Biochemist: The target is a SnoaL-like domain-containing protein from the fungus Pseudocercospora. The binder lies over a patch built mostly from strands and the loops beside them, with two helix residues at one edge. Much of the patch is greasy (isoleucine, proline, phenylalanine), but lysines, a glutamate, an arginine and exposed backbone interrupt it. What should we keep in mind about the evidence?

Structural biologist: All of it, poses and outcomes alike, comes from computation; nothing here has been measured. Whether any of these designs binds is unknown.

Biochemist: Then here are the two chains.
Target: MLTANPIHQVEIARQDSSIKPVLPLTDALDGLSAEGQIRGIMDSLIFVINNRVFDRASLPWTRFVPDFQAGTNIALPIRNSREVFDMFQTVAAACPDYKVTLSHAQILVDEEAGSAKVSWKGESVGLFPGITIPNIGVTEFERIDGRWWVSRSDDIRGQGDYPHVADLTYLQAWSPGVD
Starting binder: MSRRRRERRERLEEKIEGLEEILEEIEENIEKLEDSDDEELRRLVAEFLMDIIEDAREFLRYFAEENDDFDDDEVERFERRFDEIWERLQELRD

Structure prediction before any mutation:
């Protein structure tokens, strides 16, 4: 009569302790070296922002740890992967011409620690008319069960996260198509 | 010169070059703003770029701590350039 099975709860808890994210299918980065996976994550991030392909079930978002953090010295820190997804989606919607590029990235992998850092330089356009905003930062990665994941990012603009995100009204006022 | 020493030097030069390019782009923006007759645009962009300069100081400190080869005189030179850019941005803001 009592068929409630605590094994399902225990198995879920045991899987949680393994720190092995469950993905429904393999992705294009599986089988690549640490450096290859990291480059693929960074390239896919730039691609989805610039092409407005915001889908949390696709790369790069499926390679962000759930407790991803972005450091800030001015605004509330980004505390999870959903918040970073939402931030980029909001900026991209408010600024139709917003685009980002990376011109340099240096990857340093510590295979024994299962950690990596990427020091990068980039630029964005489309926040202000005729202005190119430079950016540099450091993005950190962790290896979890053979896969590399974004765990933290601090950039010049991202340390404040776009300290103007709460004041996007001004950015929208510069958008074309106003009567 | 050994290959390892050459590769380390090249990596350090790339990191410095990236920061210098950032500052050059900010200086180009300052020149565009100085030519603009839109006072509100000048103020808002200057405030944005000032935040970037503050973050660049933190990035330089992080970078210098991670690279013992980075000369303290180079840090001071960058800090003076940050101060000069900051003053120009303050004037554009007000």
């Amino acid at each position: 009569m009592l068929t409630a099975n605590p094994i399902h709860q225990v198995e879920i808890a045991r899987q949680d302790s393994s720190i092995k994210p469950v993905l429904p299918l393999t992705d294009a980065l599986d089988g690549l070296s640490a450096e290859g996976q990291i480059r693929g994550i960074m390239d896919s991030l730039i691609f989805v922002i610039n092409n407005r392909v915001f889908d949390r079930a696709s790369l790069p978002w499926t390679r962000f740890v759930p407790d991803f953090q972005a450091g800030t010295n001015i605004a509330l820190p980004i505390r999870n992967s959903r918040e970073v997804f939402d931030m980029f989606q909001t900026v991209a919607a408010a600024c139709p011409d917003y685009k980002v590029t990376l011109s340099h990235a240096q990857i340093l992998v510590d295979e024994e620690a299962g950690s990596a850092k990427v020091s990068w330089k980039g630029e964005s356009v489309g926040l202000f008319p005729g202005i190119t905003i430079p950016n540099i930062g450091v993005t950190e990665f962790e290896r979890i069960d053979g896969r590399w994941w974004v765990s933290r990012s601090d950039d010049i603009r991202g340390q404040g996260d776009y300290p103007h995100v709460a004041d996007l009204t001004y950015l929208q006022a510069w958008s074309p198509g106003v009567d | 010169m050994s290959r390892r020493r050459r590769e380390r030097r090249e990596r350090l030069e790339e990191k410095i070059e990236g920061l210098e390019e950032i500052l050059e782009e900010i200086e180009e923006n300052i020149e565009k703003l100085e030519d603009s007759d839109d006072e509100e645009l000048r103020r808002l962009v200057a405030e944005f770029l000032m935040d970037i300069i503050e973050d660049a100081r933190e990035f330089l400190r992080y970078f210098a701590e991670e690279n013992d080869d980075f000369d303290d005189d180079e840090v001071e030179r960058f800090e003076r350039r940050f101060d000069e850019i900051w003053e120009r941005l303050q004037e554009l803001r007000d």
The binder is a 94-residue helical minibinder that uses helices 1 and 2. One design replaces four residues: arginine for Lys32, aspartate for Glu40, arginine for Leu41 and threonine for Asp55. In the start, Lys32 on helix 1 hydrogen-bonds to the backbone of target Gly130 and rests on Ile131. On helix 2, Leu41 covers Phe128 and Trp174, Asp55 lies against Ile156 and Gln159, and Glu40 has no steady contact. How does it fare?

Structural biologist: It is strongly disfavored by the calculation, so the start remains the incumbent. The model can't place this variant with confidence, so there are no new contacts to read. A likely contributor is Arg41, which brings a charge to a spot where leucine met two aromatic rings, though the four changes can't be separated.

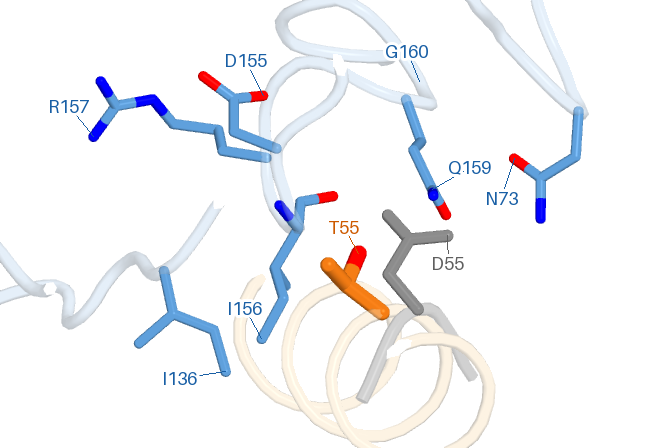
Threonine in place of Asp55 (new side chain orange, old one gray), laid onto the earlier design's pose, with target residues including Ile156, Arg157 and Gln159 in blue. These views use one predicted model apiece and draw its polar contacts as dashes; the text goes by what most predictions agree on, which may be fewer bonds.

Biochemist: Now take arginine in place of Glu14, lysine in place of Glu21 and valine in place of Leu49. Glu21, on helix 1, forms a salt bridge with target Lys121. Glu14 has no steady contact, and Leu49 on helix 2 only grazes Ile133.

Structural biologist: The design scores far below the incumbent, which stays. Again the pose is too uncertain to interpret. Lys21 would probably face Lys121 with like charge, replacing an attraction with a repulsion, but the other two substitutions may share the blame.

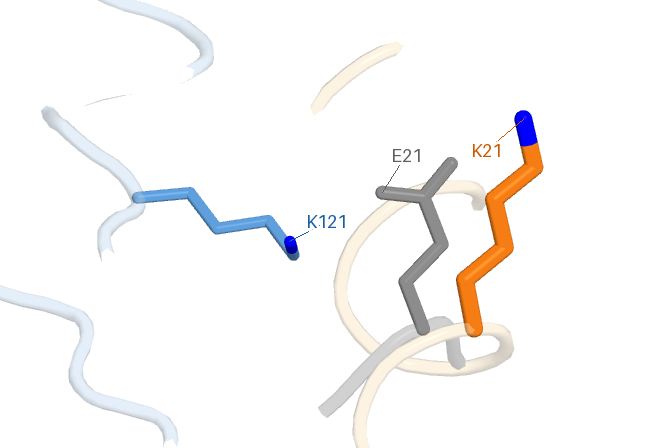
Lysine in place of Glu21, laid onto the earlier design's pose, with target Lys121.

Biochemist: What about glutamate in place of Arg11 together with arginine in place of Ile22? Both sit on helix 1. Arg11 has no steady partner, while Ile22 is buried against Pro134, Asn135 and Ile136.

Structural biologist: By the model, this one is much less likely to bind, and the incumbent holds. No trustworthy placement emerges. The plausible reason is Arg22, a charged side chain where the target offers mainly proline and isoleucine.

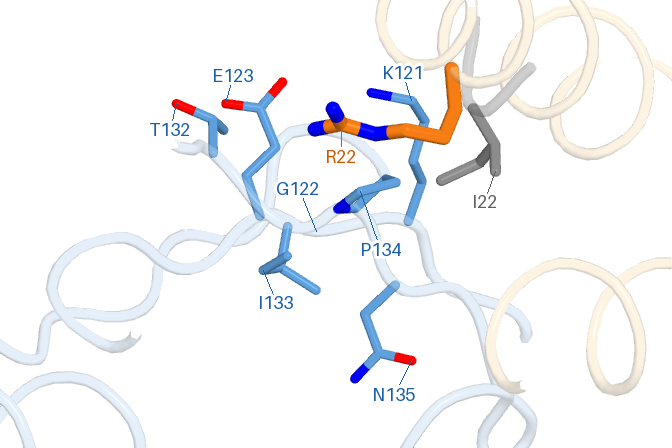
Arginine in place of Ile22, laid onto the earlier design's pose, with target residues including Pro134 and Asn135.

Biochemist: Consider asparagine in place of Asp51 and histidine in place of Glu58, both on helix 2. Asp51 lightly touches Pro163 and His164, and Glu58 lightly touches Gln159.

Structural biologist: The calculation sees essentially no difference, so neither substitution is carried forward. Asn51 now grazes Gly158, His58 loses its weak contact, and the unchanged Asp55 picks up a hydrogen bond to the backbone of Gly158. Both original contacts were marginal, which may be why little changes.

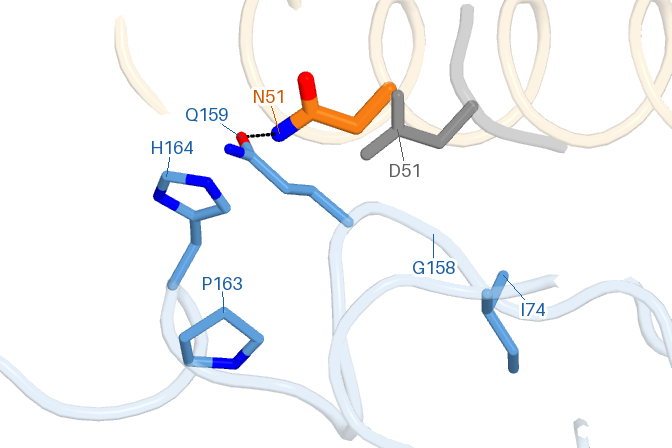
Asparagine in place of Asp51, with target residues including Gly158, Pro163 and His164.

Biochemist: Another pair is valine in place of Ile26 on helix 1 and glutamine in place of Glu47 on helix 2. Ile26 makes slight contact with Pro134; Glu47 has no steady contact.

Structural biologist: This design comes out level with the incumbent, which is retained. The pose shifts, yet Val26 still just brushes Pro134 and Gln47 still has no partner. Valine keeps the greasy character of isoleucine, so a muted effect at position 26 is unsurprising.

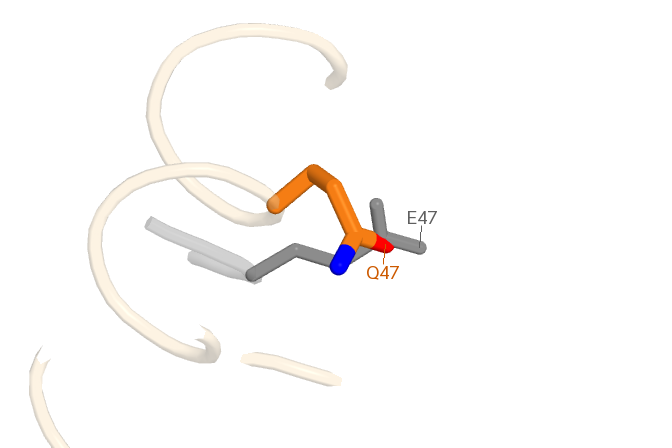
Glutamine in place of Glu47, where no target residue is close enough to be drawn.

Biochemist: Next, aspartate replaces Glu21, glutamine replaces Lys32, phenylalanine replaces Leu44 and aspartate replaces Tyr62. Glu21 has its salt bridge to Lys121, Lys32 its hydrogen bond to the Gly130 backbone, and Leu44 on helix 2 packs on Tyr170. Tyr62 has no steady contact.

Structural biologist: It underperforms badly in silico, and the incumbent stays. With no reliable pose, the cause can't be assigned. One possibility is that aspartate, a shorter acid than glutamate, reaches Lys121 less well.

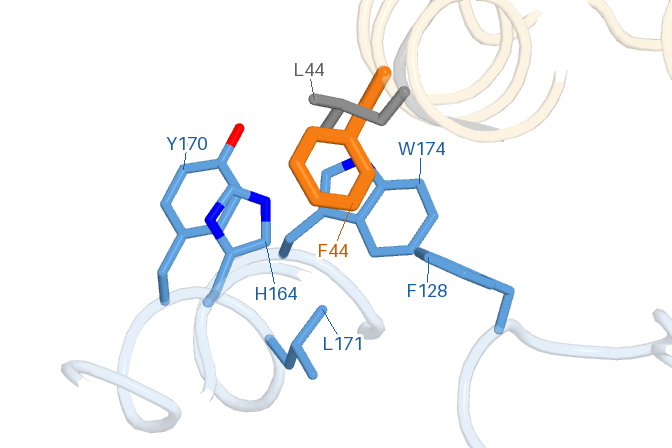
Phenylalanine in place of Leu44, with target residues including Phe128, Tyr170 and Trp174.

Biochemist: Suppose arginine replaces Leu44 and tyrosine replaces Phe48. Leu44 packs on Tyr170, and Phe48 reaches Leu127, Phe128, Ile133, Arg157 and His164.

Structural biologist: Here the modelled interaction gets stronger, and this design becomes the incumbent. Arg44 merely grazes Phe128, while Tyr48 keeps Phe128 and Ile133 but gives up its other neighbors. The pose moves: Arg11 now packs on Leu108, Ile52 on Arg157 and Phe59 on Ile156, while Glu21 loses its salt bridge. Tyrosine retains an aromatic ring for Phe128, but the gain can't be credited to either substitution alone.

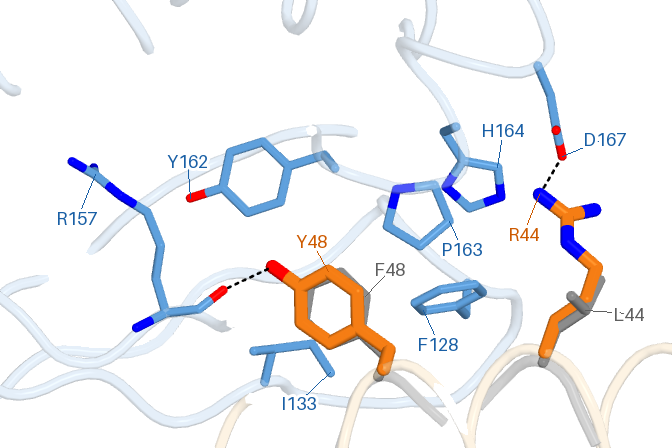
Tyrosine in place of Phe48 and arginine in place of Leu44, with target residues including Phe128, Ile133 and His164.

Biochemist: From that incumbent, isoleucine replaces Asn29, Val45 and Ala56, and leucine returns in place of Arg44. Asn29 on helix 1 hydrogen-bonds through its side chain to the backbone of Thr132. Val45 packs on Phe128 and Ile131, while Arg44 and Ala56 make only slight contacts, with Phe128 and Ile156.

Structural biologist: The calculation disfavors it heavily, leaving the incumbent in place. The variant has no dependable pose. Isoleucine's side chain can't hydrogen-bond, so losing the link to Thr132 is a reasonable suspect among four changes.

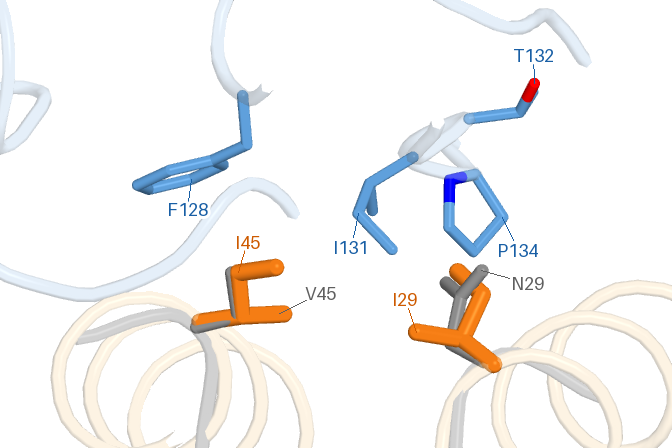
Isoleucine in place of Asn29 and Val45, laid onto the earlier design's pose, with target residues Phe128, Ile131, Thr132 and Pro134.

Biochemist: Leucine in place of Asn29 comes with phenylalanine in place of Ala56. The old contacts are those just described: the Thr132 backbone for Asn29, a light touch on Ile156 for Ala56.

Structural biologist: This also falls far below the incumbent, which carries on. The model again commits to no pose. Leucine can't replace asparagine's hydrogen bond either, though the much bulkier Phe56 could also be responsible.

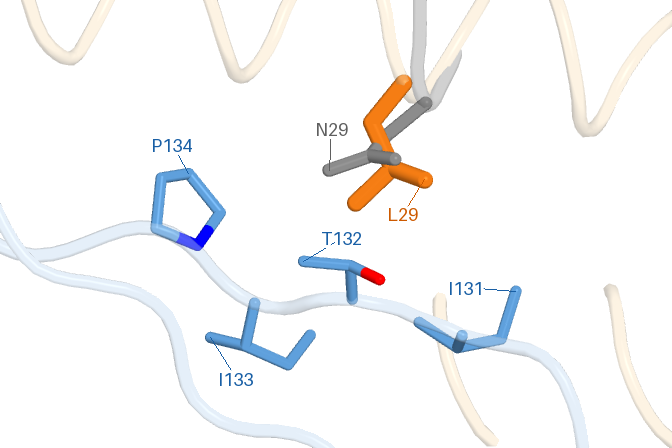
Leucine in place of Asn29, with target residues Ile131, Thr132, Ile133 and Pro134.

Biochemist: Now isoleucine replaces Glu25, valine replaces Ile26, glutamate replaces Leu33 and leucine replaces Arg44. On helix 1, Glu25 pairs with Lys121 and packs on Pro134 and Glu123, despite sharing the latter's negative charge. Ile26 brushes Pro134, Leu33 packs on Ile131, and Arg44 grazes Phe128.

Structural biologist: Binding is predicted to be far less likely, so nothing is kept. No contacts can be read with confidence. Isoleucine has no charge to pair with Lys121, which may contribute, but the combination hides each substitution's share.

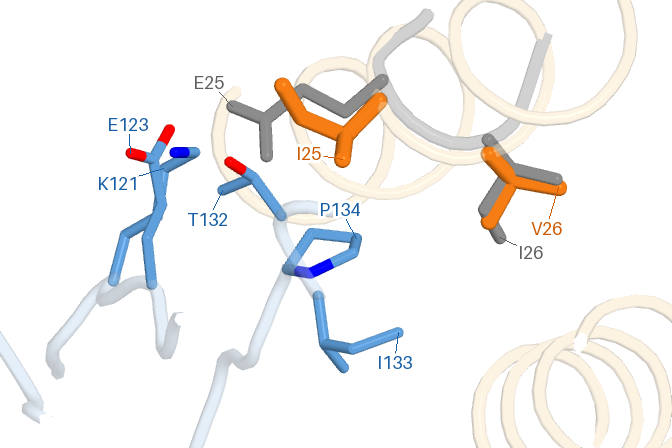
Isoleucine in place of Glu25 and valine in place of Ile26, laid onto the earlier design's pose, with target residues including Lys121, Glu123 and Pro134.

Biochemist: On helix 2, alanine replaces Ile52 and proline replaces Ala56. Ile52 packs on Arg157, and Ala56 lightly touches Ile156.

Structural biologist: The modelled interaction gets weaker, and the incumbent is unchanged. This time the pose is readable, though shifted. Ala52 lies against Gln159 and Pro56 against Ile156; Glu14 gains a hydrogen bond to Ser119, and Tyr48 packs on Gln159. Those added contacts don't explain the loss. Proline tends to disrupt a helix, which might.

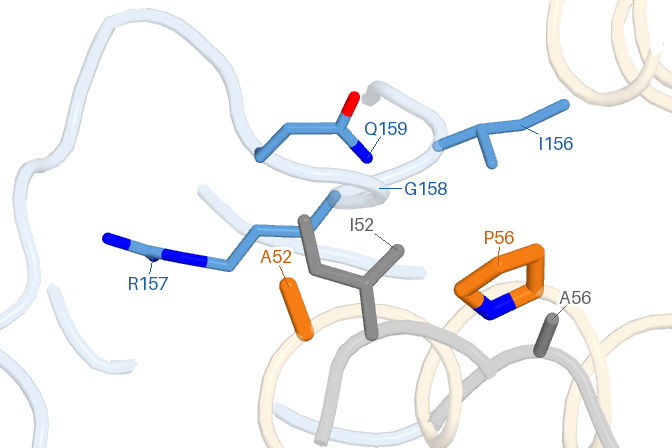
Alanine in place of Ile52 and proline in place of Ala56, with the old binder laid onto the new pose and target residues Ile156, Arg157, Gly158 and Gln159.

Biochemist: Aspartate replaces Glu14, valine replaces Ile22 and phenylalanine replaces Leu41. Glu14 grazes Gln106, Ile22 packs on Pro134, Asn135 and Ile136, and Leu41 packs on Phe128.

Structural biologist: It outperforms the incumbent by a wide margin in silico and takes its place. Asp14 now hydrogen-bonds to His104 through both backbone and side chain. Val22 touches Lys121, Pro134 and Ile136, and Phe41 covers Phe128 and Ile131. In the shifted pose, Arg11 and Lys15 settle on Gln106, with a backbone hydrogen bond from Arg11, while Arg11 leaves Leu108, Glu21 leaves Lys121 and Ile52 leaves Arg157. An aromatic ring at 41 suits this greasy spot, but the three substitutions arrive together.

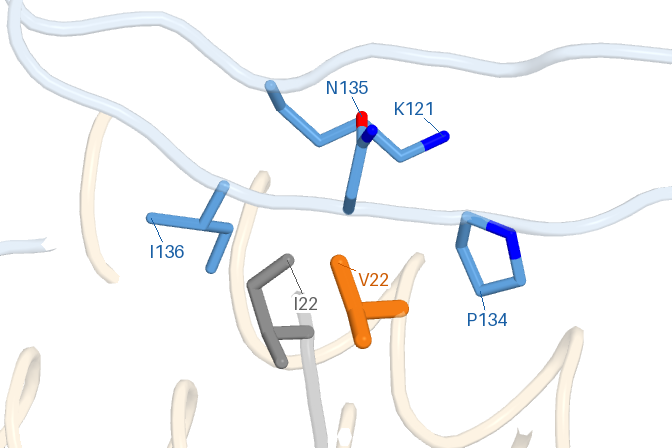
Valine in place of Ile22, with target residues Lys121, Pro134, Asn135 and Ile136.

Biochemist: Building on that, serine replaces Lys15, valine replaces Leu49 and methionine replaces Glu58. Lys15 packs on Gln106, Leu49 grazes Ile133 and Pro134, and Glu58 forms a salt bridge with Arg157.

Structural biologist: The design scores below the incumbent, which survives. Ser15 only brushes Ile136, Val49 has no steady contact, and Met58 grazes Asn73. The pose shifts as well: Arg11 trades Gln106 for Leu108, and Asp14 loses its side-chain bond to His104, although Leu19 gains Ile136 and Glu21 regains Lys121. Uncharged methionine can't maintain the salt bridge, a probable part of the cost.

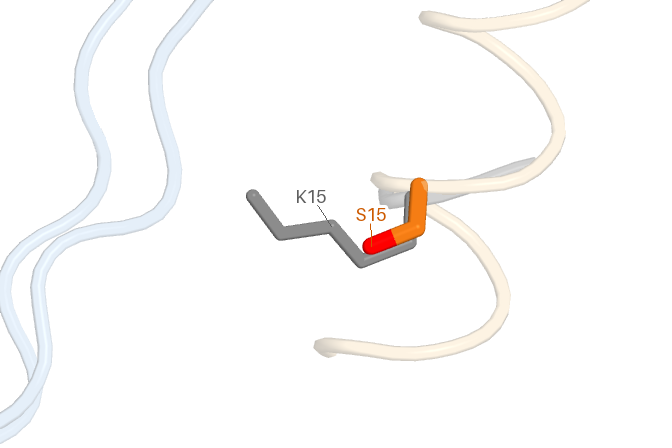
Serine in place of Lys15, with the old binder laid onto the new pose and no target residue close enough to be drawn.

Biochemist: What if serine replaces Asn29, leucine replaces Phe41 and proline replaces Asp55? Asn29 holds the Thr132 backbone, Phe41 packs on Phe128 and Ile131, and Asp55 barely meets Arg157.

Structural biologist: It is far less likely to bind, by the model, and is dropped. The pose can't be trusted. Leucine at 41 was present in earlier, confidently placed designs, so it seems an incomplete explanation; proline within helix 2 is another candidate.

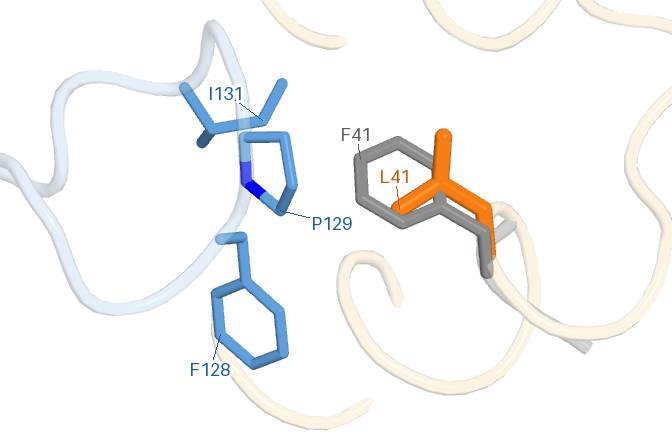
Leucine in place of Phe41, laid onto the earlier design's pose, with target residues Phe128, Pro129 and Ile131.

Biochemist: Phenylalanine replaces Val22, and valine replaces Ile52. Val22 packs on Lys121, Pro134 and Ile136; Ile52 has slight contact with Ile133 and Pro134.

Structural biologist: The calculation favors this pair, making it the new incumbent. Phe22 packs on Pro134, Asn135 and Ile136, while Val52 still makes only light contacts, now also with Asn135 and Arg157. Elsewhere, Leu19 reaches Ile136, Tyr48 reaches Leu127, and the backbone of Asp51 hydrogen-bonds to Arg157. The larger greasy surface of phenylalanine probably helps at 22, though Val52 came with it.

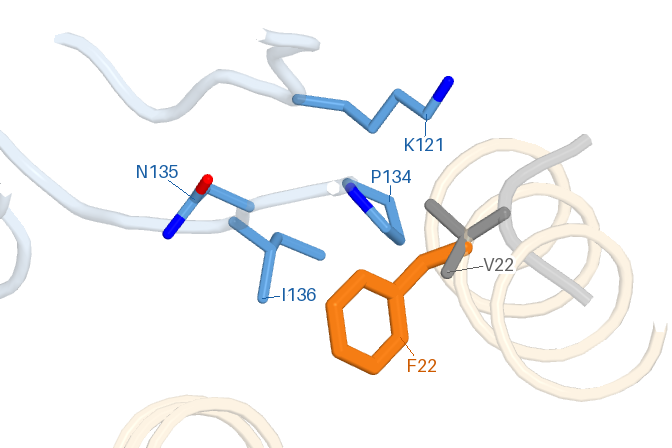
Phenylalanine in place of Val22, with target residues Lys121, Pro134, Asn135 and Ile136.

Biochemist: Glutamine replaces Lys15, glycine replaces both Asp51 and Ala56, and glutamate replaces Arg80. Lys15 hydrogen-bonds to Ser119 and to the backbones of His104 and Ser119, and packs on Gln106 and Ser119. Asp51 has its backbone bond to Arg157, Ala56 grazes Ile136, and Arg80 on helix 3 has no steady contact.

Structural biologist: This scores above the incumbent and replaces it. Gln15 keeps Gln106 and a hydrogen bond to Ser119, Gly51 loses its contact, Gly56 still grazes Ile136, and Glu80 remains without a partner. Asp14 now packs on Gln106 and Phe59 on Ser119, while Arg11 loses its backbone bond to Gln106. Glutamine is polar enough to preserve part of lysine's role, but the contacts don't clearly explain the improvement.

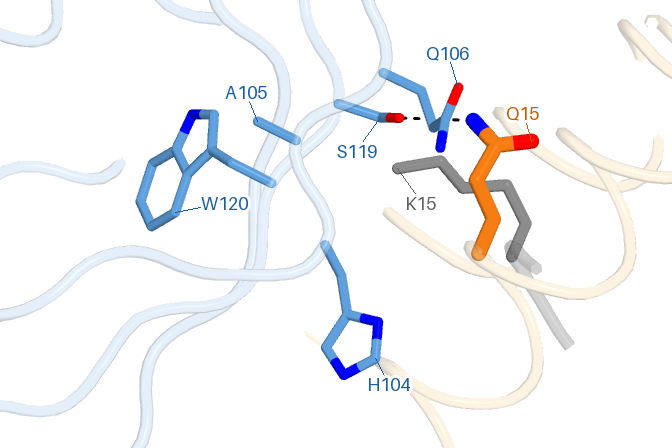
Glutamine in place of Lys15, with target residues including His104, Gln106 and Ser119.

Biochemist: Leucine replaces Glu21, histidine replaces Phe22, glutamate replaces Leu33 and tyrosine replaces Arg44. Glu21 hydrogen-bonds to His104 and packs on it. Phe22 covers Lys121, Pro134, Asn135 and Ile136, Leu33 grazes Ile131, and Arg44 hydrogen-bonds to and packs on Tyr170.

Structural biologist: The prediction drops sharply, and the incumbent stands. There is no confident pose to compare. Histidine is more polar than phenylalanine and probably suits the proline-isoleucine patch less well, but three other contacts are disturbed too.

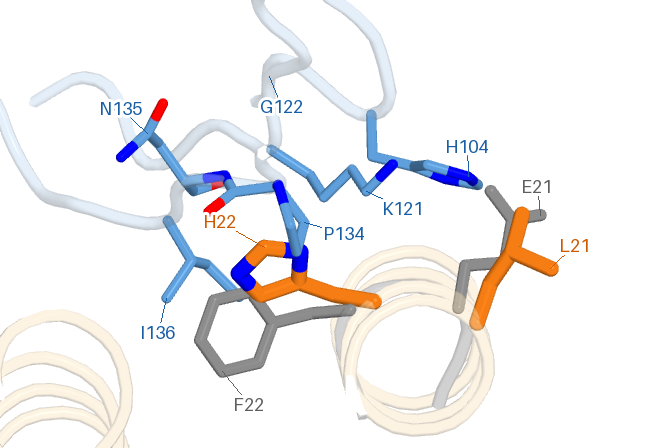
Histidine in place of Phe22 and leucine in place of Glu21, laid onto the earlier design's pose, with target residues including His104, Pro134 and Ile136.

Biochemist: So which design finishes on top?

Structural biologist: The one with Gln15, Gly51, Gly56 and Glu80, which also retains Asp14, Phe22, Phe41, Arg44, Tyr48 and Val52. It scores far above the start, with a confidently modelled interface.
Final binder: MSRRRRERRERLEDQIEGLEEFLEEIEENIEKLEDSDDEEFRRRVAEYLMGVIEDGREFLRYFAEENDDFDDDEVERFEERFDEIWERLQELRD

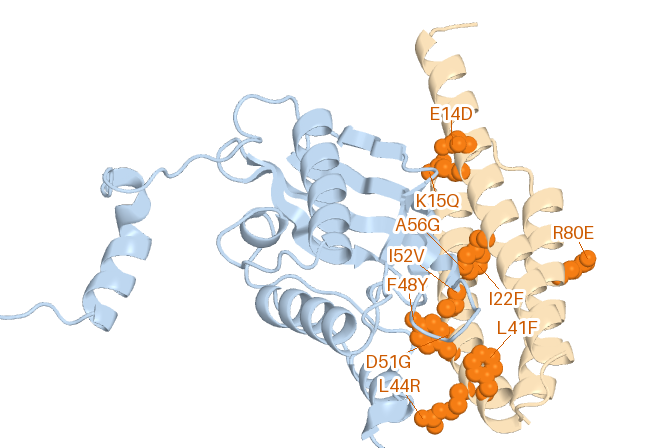
The whole final complex, with the target pale blue, the binder pale orange and the side chains that differ from the start shown as orange spheres.

Biochemist: What does this target want from a binder?

Structural biologist: The predictions favor greasy side chains at 22, 41, 45 and 48. Position 22 faces Pro134 and Ile136: isoleucine, valine and phenylalanine all appear in confidently placed designs, while arginine and histidine appear only in heavily disfavored ones. Phenylalanine at 41, valine at 45 and tyrosine at 48 cover the area around Phe128, Ile131 and Ile133.

Around that core, polar groups need matching partners. Asn29 and Lys32 bond to the backbones of Thr132 and Gly130, and every replacement tried at either position sits in a strongly disfavored design. Glu25 pairs with Lys121, Glu21 meets His104, and Asp14 and Gln15 serve His104, Gln106 and Ser119. Arg44 reaches Tyr170, though leucine was workable there in the start.

Biochemist: And what should be avoided?

Structural biologist: The predictions advise against charge on the greasy patch, lysine facing Lys121, greasy replacements for Asn29, and proline at 55 or 56 in helix 2. Each warning rests on designs with several substitutions, so these are leads to test singly, not settled rules.